# A nanobody against a bacterial type III effector

The starting design was a 118-residue nanobody, modelled with its CDR2 and CDR3 lying against the helices and loops of a bacterial type III effector.

Target sequence: MALGFGMKMELQQFLDALASSPEKIEFETTMAVIEDNYDFTPAAFTNGNTQNDANENNGSCKIFAFGLLNALDKEATLACFGRFYREDVLLHPENNDHQNIRNFMVTGWEGIQFETSALTAK

Starting nanobody: EVQLQESGGGLVQAGGSLRLSCAASGSTFGIARMGWYRQAPGKQREVVAVITSSGVKMYVDSVKGRFTISRDNAKNTVYLQMNSLKPEDTAVYYCNVKASYRSGEEEWGKGTLVTVSS

The predicted pose of the binder on its target:
């Protein structure tokens, strides 16, 4: 059975979906695409005023590293957070959750600095 | 279309330094990300470092502290300063640029050989 081909959302298919229908992207899909295409090594990174040590906020670590490697703009990177961005953050501007998403909305890529790459292509 | 020209490779003793350059030319530049990749004999091509137009940098762990990526946006040129070179850094080094994730536009240089002798 040749089901291995196309059972996962391939990187290019994900990037096409991100460009055409960013509002339909789910966080779990982003995580699966990253895990299927990259090996993850926890890395420290700065996001605006927030310092993230290695293994802190690994979802954000993966998404920001993924965005750097794939040249995502600010809005595409935010869309990768799925409903954490669209619902938890956007619909609740007075909340203090998801600080990496909220900080990235303010400073974008200019506020991001990695010590080392968290992702290595398979 | 974009054309890439690498330079600066060569033979160097372990502990030495080299500086790679890659100039991008052509009719269209909207280069969001430039980077350096390398391929050692018998191995897959791997990322070494990337840099965005705003200066965000990321390095593979094995070169952290030894290599520095930089870019000159006015010249559309990316540099890789390679210090404290080790024999395991021996590879063909490729320049890479991406204009936009949406278009899938990506260009590769022809590569420049770096050989680090022990």
């Amino acid at each position: 059975m040749a089901l291995g081909f196309g059972m996962k959302m391939e990187l290019q298919q994900f990037l096409d979906a991100l460009a055409s229908s960013p509002e339909k992207i789910e966080f779990e899909t982003t995580m699966a695409v990253i895990e299927d295409n990259y090996d993850f090594t926890p890395a420290a990174f700065t996001n605006g005023n927030t310092q993230n040590d290695a293994n802190e906020n690994n979802g954000s670590c993966k998404i920001f590293a993924f965005g750097l490697l794939n040249a995502l703009d600010k809005e595409a990177t935010l869309a990768c957070f799925g409903r954490f961005y669209r619902e938890d953050v956007l619909l609740h501007p007075e909340n203090n959750d998801h600080q990496n998403i909220r900080n990235f909305m303010v400073t974008g890529w200019e506020g991001i600095q990695f010590e080392t790459s968290a992702l290595t292509a398979k | 279309e974009v054309q890439l020209q690498e330079s600066g490779g060569g033979l160097v003793q372990a502990g030495g330094s080299l500086r790679l350059s890659c100039a991008a030319s052509g009719s269209t530049f909207g280069i969001a990300r430039m980077g350096w990749y390398r391929q050692a004999p018998g191995k897959q091509r791997e990322v070494v470092a990337v840099i965005t137009s705003s200066g965000v940098k990321m390095y593979v762990d094995s070169v952290k502290g030894r290599f520095t990526i930089s870019r000159d946006n006015a010249k559309n040129t990316v540099y890789l300063q390679m210090n404290s070179l080790k024999p395991e850094d021996t590879a063909v080094y490729y320049c890479n640029v991406k204009a936009s994730y949406r278009s899938g536009e990506e260009e590769w240089g022809k590569g420049t050989l770096v050989t680090v002798s022990s």

Numbering runs sequentially along each chain, without an antibody scheme. All structures and outcomes here are model predictions, and none has been checked by experiment.

In CDR2, Val56 and Met58 covered a hydrophobic target surface around Leu68, Leu69, Trp109 and Phe114, while Tyr59 paired its backbone with that of target Ser117. Framework residues Asp61 and Lys64 met the target's Glu115–Thr116 stretch. In CDR3, Tyr101 lay against a second patch, formed by target Leu15, Leu18, Ala19, Leu72 and Ala76. Below, swapped residues are always the nanobody's, and the residues they contact are the target's.

## Around target Leu69 and Ala71

Round 1 combined Arg33Val, Ser53Leu and Ser54Glu. Arg33, in CDR1, had hydrogen-bonded to the Leu69 backbone; in CDR2, Ser53 had no steady partner and Ser54 only brushed Glu110. The predicted result was a gain in binding, and this became the current lead. Val33 rested against Ala71, Leu53 found no partner, and Glu54 grazed Trp109. The nanobody's Tyr101 gained a backbone hydrogen bond with Ala71, while its Lys98 left Asn70 and Ala71. Losing the long arginine may have let CDR3 settle differently, but no single swap can be credited.

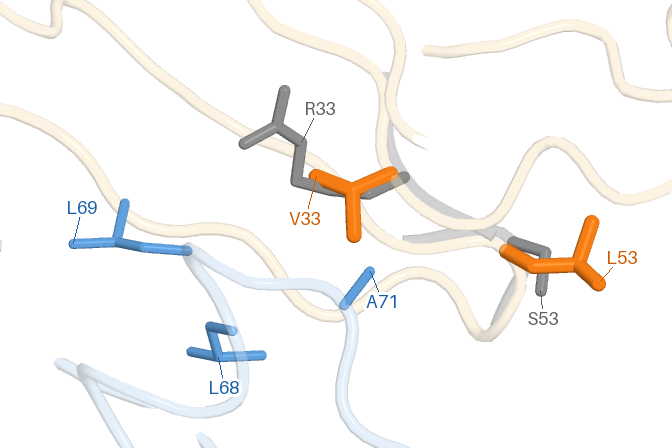
Arg33Val and Ser53Leu near target Leu68, Leu69 and Ala71, with old side chains gray, new ones orange and target residues blue. Throughout, dashed lines are the polar contacts of just the one model drawn; some don't hold up in repeat predictions, and the text doesn't count them.

Round 2 made Val50Ala, at a CDR2 residue that leaned on Leu69. Of the two designs, the current lead was the better predicted binder. Alanine scarcely reached Leu68 and Leu69, and the nanobody's Tyr101 lost its backbone bond to Ala71. Valine's extra methyl groups probably supplied useful hydrophobic packing.

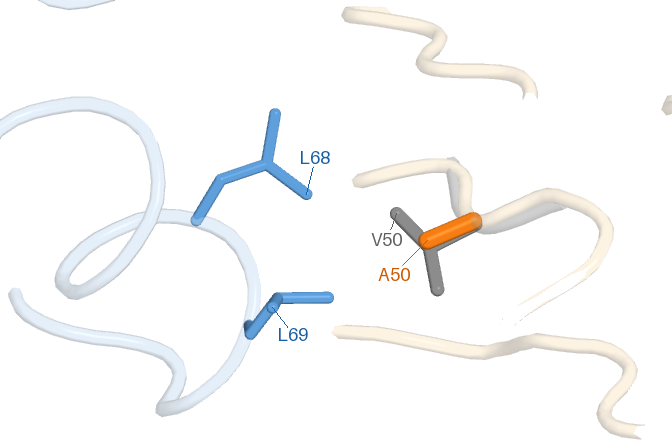
Val50Ala beside target Leu68 and Leu69.

## CDR3 and the neighbouring CDR2 contacts

Round 3 tried Tyr101Met. The tyrosine touched Leu18, Ala19, Ala71, Leu72 and Ala76. With methionine there, the modelled hold loosened. Most contacts survived, but those with Ala71, including the backbone bond, did not. A flexible chain may seat the loop less well than a flat ring.

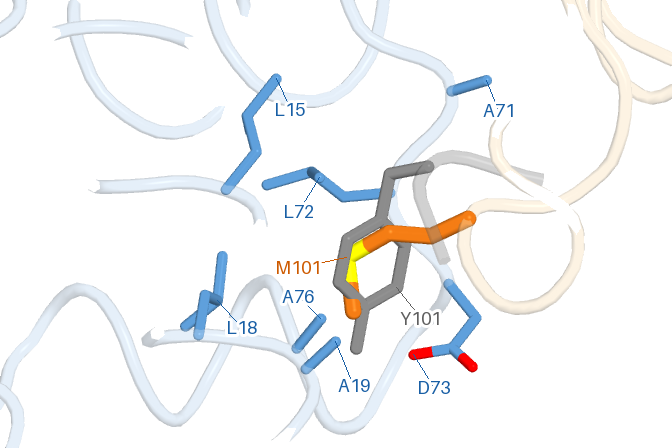
Tyr101Met among target Leu18, Ala19, Ala71, Leu72 and Ala76.

Round 4 brought together Val50Phe, Val56Pro and Ser100Gly. Val50 touched Leu69, Val56 sat against Leu68, Trp109 and Ile112, and Ser100 skimmed Ala71. The prediction was a large loss, with no reliable docking to inspect. Crowding by phenylalanine, or the altered backbone preferences of proline and glycine, could each have contributed.

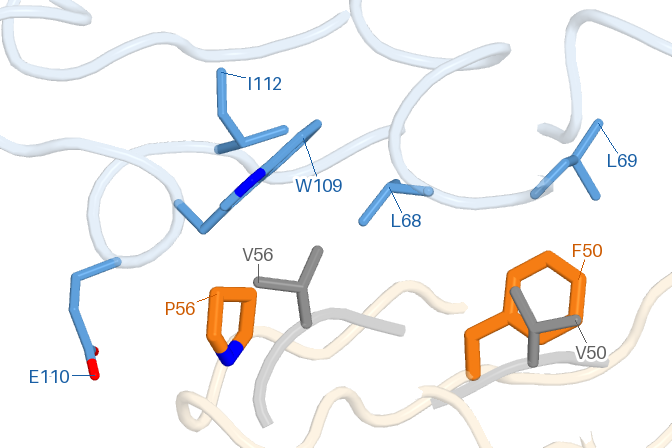
Val56Pro and Val50Phe with target Leu68, Leu69, Trp109 and Ile112.

Round 5 changed that lightly engaged serine alone, with Ser100Arg. The current lead again came out as the stronger predicted binder. Arginine reached Asp73 and hydrogen-bonded to the Leu72 backbone, so the contacts do not explain the loss.

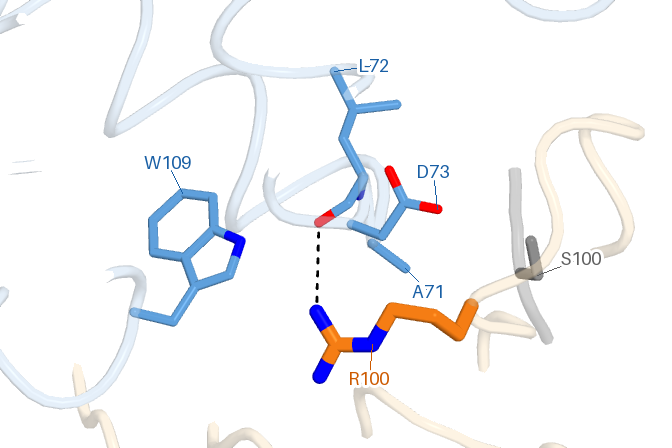
Ser100Arg near target Ala71, Leu72 and Asp73.

Round 6 combined Glu54Tyr, Tyr59Asn and Tyr101Trp, at residues that respectively grazed Trp109, paired with the Ser117 backbone and covered the Leu18 patch. Together they weakened the computed hold. Tyr54 had no steady partner, and Asn59 kept the backbone pairing. Trp101 added Leu15 and a hydrogen bond to Asp73 but lacked the backbone bond to Ala71. That trade may have been unfavorable, though the swaps cannot be separated.

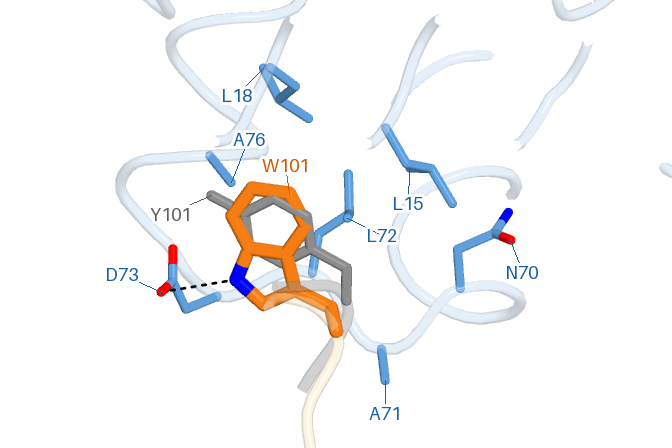
Tyr101Trp with target Leu15, Leu18, Ala71, Leu72 and Asp73.

## The surface around target Leu68 and Phe114

Round 7 made Met58His. The methionine lay across Leu68, Leu69, Phe114 and Ser117. Predicted binding fell sharply, and the variant could not be placed with confidence. A shorter, polar ring is presumably a poor match for this greasy surface.

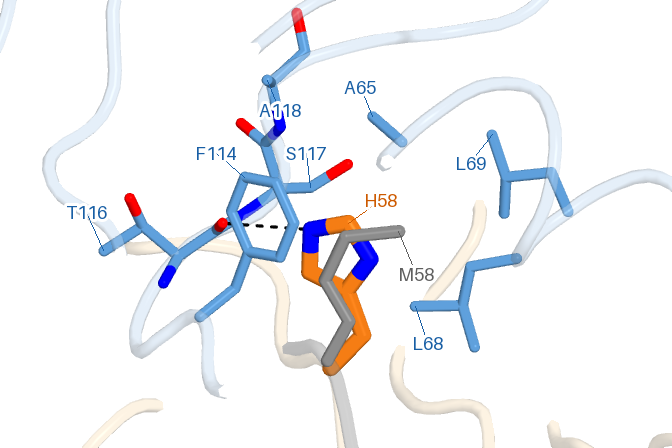
Met58His among target Leu68, Leu69, Phe114 and Ser117.

Round 8 replaced the same methionine through Met58Tyr. Between this variant and the current lead, the prediction favored the lead. Tyrosine kept the old partners and added hydrogen bonds to the backbones of Ala118 and Leu119, and the nanobody's Val60 and Asp61 engaged Ser117. The contact gains leave the loss unexplained, although a rigid ring may fit less comfortably than a pliable methionine.

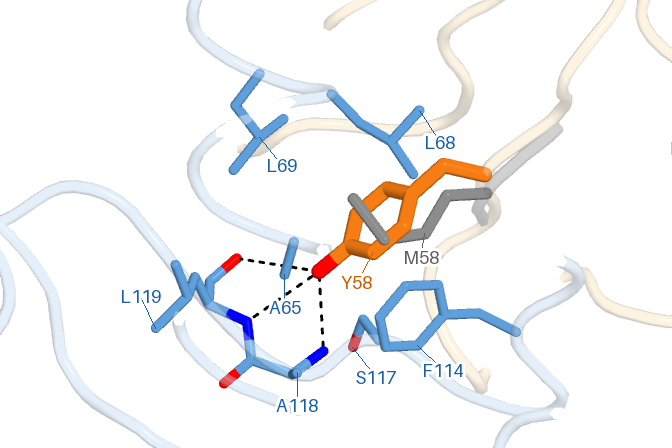
Met58Tyr with target Leu68, Phe114, Ser117, Ala118 and Leu119.

Round 9 tried Val56Leu, where valine touched Leu68, Trp109 and Ile112. With leucine present, the expected grip slackened. It retained Leu68 and Trp109 but lost Ile112, suggesting that a longer side chain could not nestle as closely.

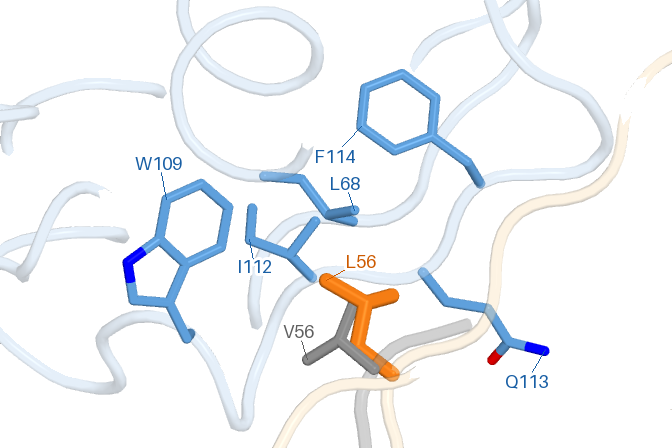
Val56Leu beside target Leu68, Trp109 and Ile112.

Round 10 combined Val56Phe, Tyr59Glu and Ser100Ala, replacing the same valine, the Ser117 backbone partner and the serine beside Ala71. The computed verdict was a large loss, and no dependable arrangement of the complex emerged. Bulk at position 56 was a plausible cause, but was not isolated.

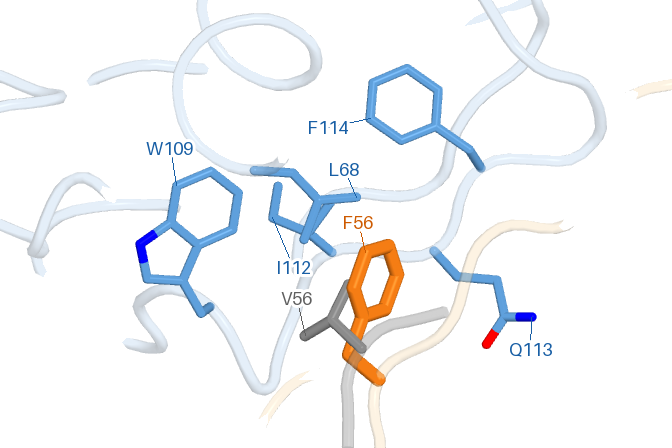
Val56Phe with target Leu68, Trp109, Ile112 and Phe114.

## The Leu18 patch and the Trp109 edge

Round 11 made Tyr101Arg, removing the ring that spanned Leu18, Ala19, Ala71, Leu72 and Ala76. The better predicted binder remained the current lead. Arginine made no steady contact, and new interactions from the nanobody's Lys64 and Lys98 did not compensate. The nonpolar patch probably offered little to a charged side chain.

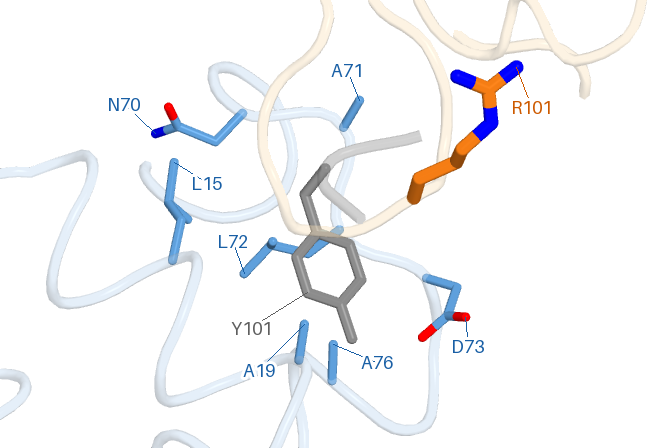
Tyr101Arg near target Leu15, Ala19, Ala71, Leu72 and Ala76.

Round 12 tried Val56Ile, adding a single carbon to the residue against Leu68, Trp109 and Ile112. The modelled hold loosened. Isoleucine kept only Trp109, another hint that space here was tight.

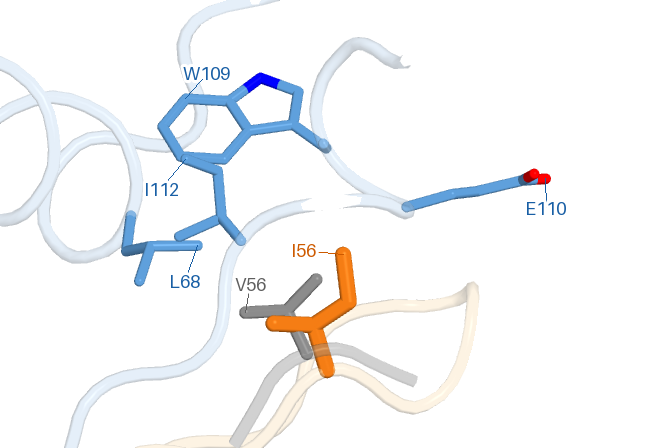
Val56Ile beside target Leu68, Trp109 and Ile112.

Round 13 made Thr52Asn, at a CDR2 residue that only just reached Leu68. The prediction was a large gain, and the variant became the current lead. Asn52 now sat firmly against Leu68, and the nanobody's Val50 reached that leucine too. No new hydrogen bond to the target appeared, so the benefit may have come from CDR2 seating more closely once threonine's branch near the backbone was gone.

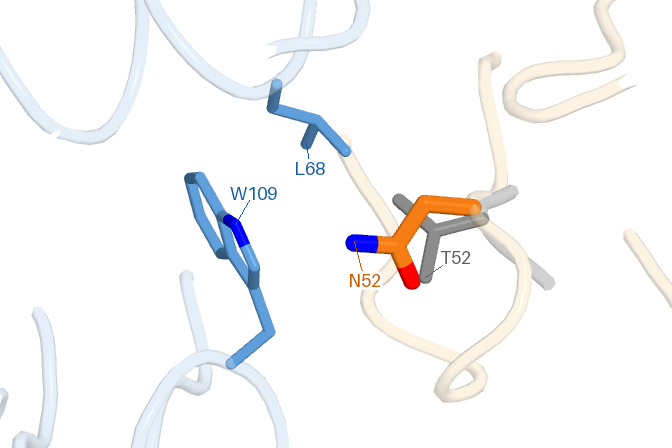
Thr52Asn with target Leu68 and Trp109.

Round 14 tried Met58Pro, where methionine now touched Ala65 as well as Leu68, Leu69, Phe114 and Ser117. The current lead was by far the better predicted binder. The variant had no trustworthy placement; proline lacks methionine's reach and might also distort the strand that pairs with Ser117.

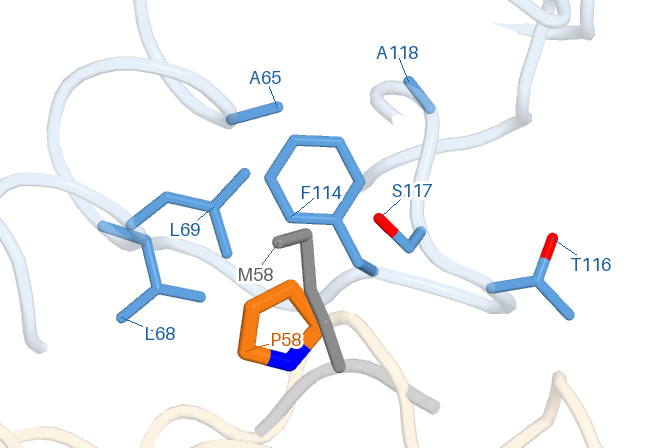
Met58Pro laid onto the earlier design's pose, with target Ala65, Leu68, Leu69, Phe114 and Ser117.

Round 15 made Val56Ala, shortening the contact with Leu68, Trp109 and Ile112. With alanine in place, the predicted hold tightened, and this became the current lead. Ala56 gave up Trp109 but kept Leu68 and Ile112. Since leucine and isoleucine had both done worse than valine, albeit before Asn52 arrived, a small side chain probably allowed a closer approach.

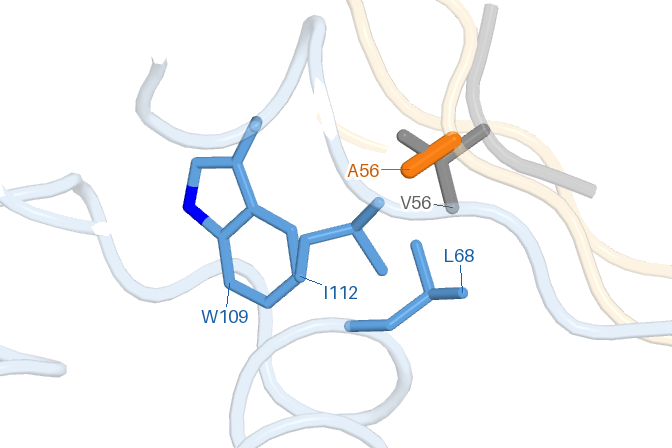
Val56Ala beside target Leu68, Trp109 and Ile112.

## The loops on either side of target Ala71

Round 16 tried Tyr101His, again replacing the ring on the Leu18 patch. Predicted binding was essentially unchanged, and tyrosine stayed. Histidine lost its packing with Ala71 and Ala76 but kept Leu18, Ala19, Leu72 and the backbone bond to Ala71. Methionine and arginine had both lost that bond, so a ring that preserves it may be enough.

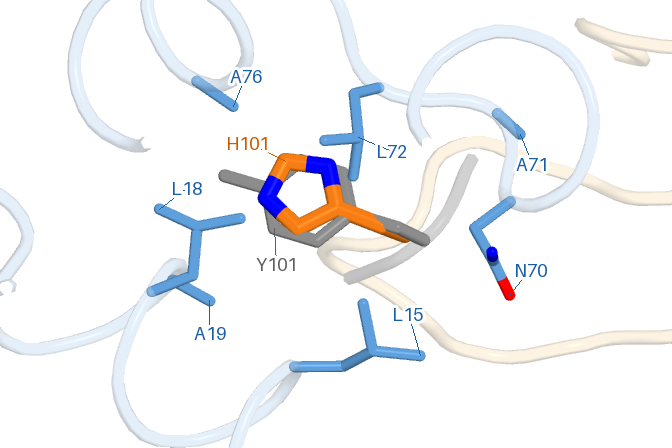
Tyr101His among target Leu18, Ala19, Ala71 and Leu72.

Round 17 combined Asn52Tyr, Tyr59Leu and Ala99Tyr. The old residues respectively pressed on Leu68, paired with the Ser117 backbone and brushed Ala71. The prediction strongly preferred the current lead. Tyr52 touched Leu68, Ala71 and Trp109 and bonded to the Leu72 backbone; Leu59 kept its pairing, and Tyr99 had no steady partner. However, the nanobody's Val50 lost Leu68 and its Tyr101 stopped packing against Ala71. The large ring at 52 may have propped the surfaces apart, though the other swaps could share the blame.

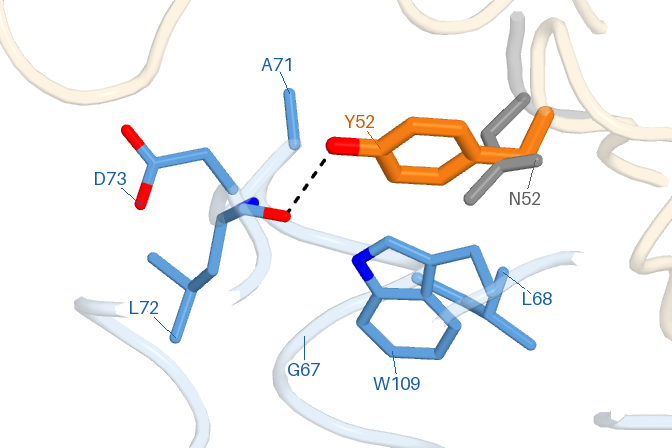
Asn52Tyr with target Leu68, Ala71, Leu72 and Trp109.

Round 18 combined Ala56Glu, Lys57Gly and Tyr101Phe. Ala56 touched Leu68 and Ile112, Lys57 skimmed Leu68 and Phe114, and Tyr101 covered its usual patch. With these present, the computed grip weakened greatly. Glu56 exchanged Leu68 for Gln113, Gly57 only grazed Phe114, and the nanobody's Asp61 left Thr116. Phe101 kept most contacts and the Ala71 backbone bond, making the CDR2 swaps the likelier, though unproven, causes.

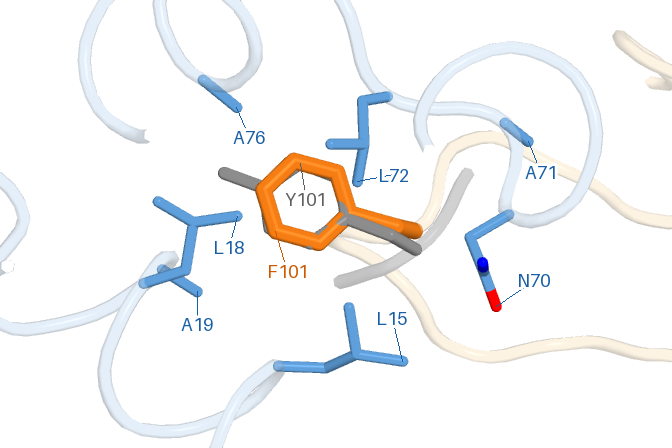
Tyr101Phe among target Leu15, Leu18, Ala19, Ala71 and Leu72.

Round 19 made Ala99Lys, at a CDR3 residue in glancing contact with Ala71. The predicted effect was about nil, and alanine was retained. Lysine made the same faint contact, presumably pointing away from the target.

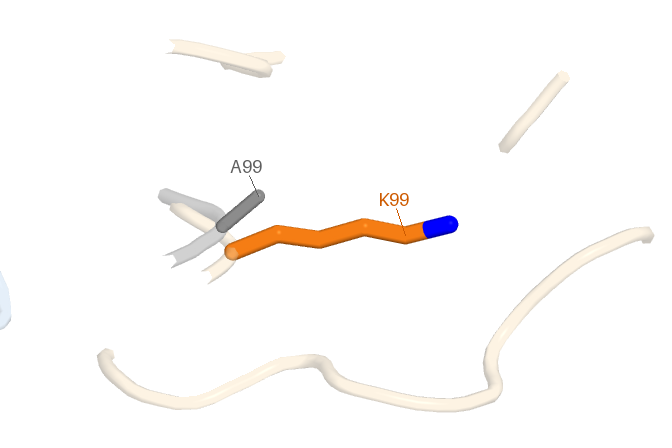
Ala99Lys, with no target residue close enough to be drawn.

## What this target wants

The best design came from round 15 and carried Arg33Val, Thr52Asn, Ser53Leu, Ser54Glu and Val56Ala. It was predicted to bind far better than the start, with a confidently modelled interface.

Final nanobody: EVQLQESGGGLVQAGGSLRLSCAASGSTFGIAVMGWYRQAPGKQREVVAVINLEGAKMYVDSVKGRFTISRDNAKNTVYLQMNSLKPEDTAVYYCNVKASYRSGEEEWGKGTLVTVSS

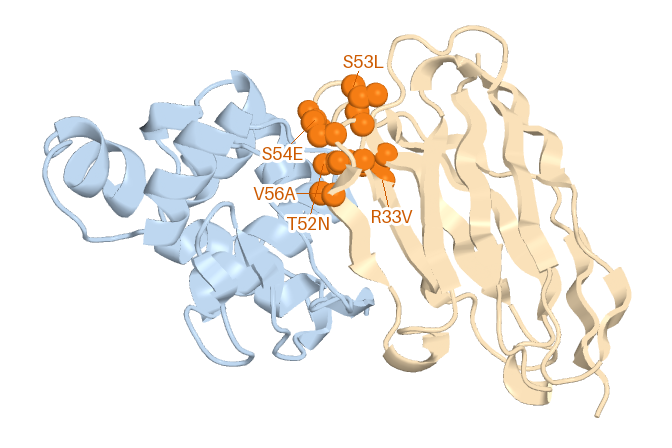
The final complex, with the target pale blue, the nanobody pale orange and side chains that differ from the start as orange spheres.

The predictions favor a close fit of CDR2 over target Leu68, Leu69 and Phe114: valine at nanobody position 50, asparagine at 52, a small alanine at 56 and a flexible, hydrophobic methionine at 58. At 101 they favor a ring, tyrosine or histidine, that covers target Leu18, Ala19 and Leu72 while preserving the backbone bond to Ala71. Val33 against Ala71 and the backbone pairing of Tyr59 with Ser117 supported this arrangement, although neither was tested alone.

They disfavor trimming position 50, enlarging 56, putting histidine, tyrosine or proline at 58, arginine at 100, and methionine or arginine at 101. Extra hydrogen bonds at the rim did not improve predicted binding, and the clearest gains came from modest side chains that appeared to let the hydrophobic surfaces meet.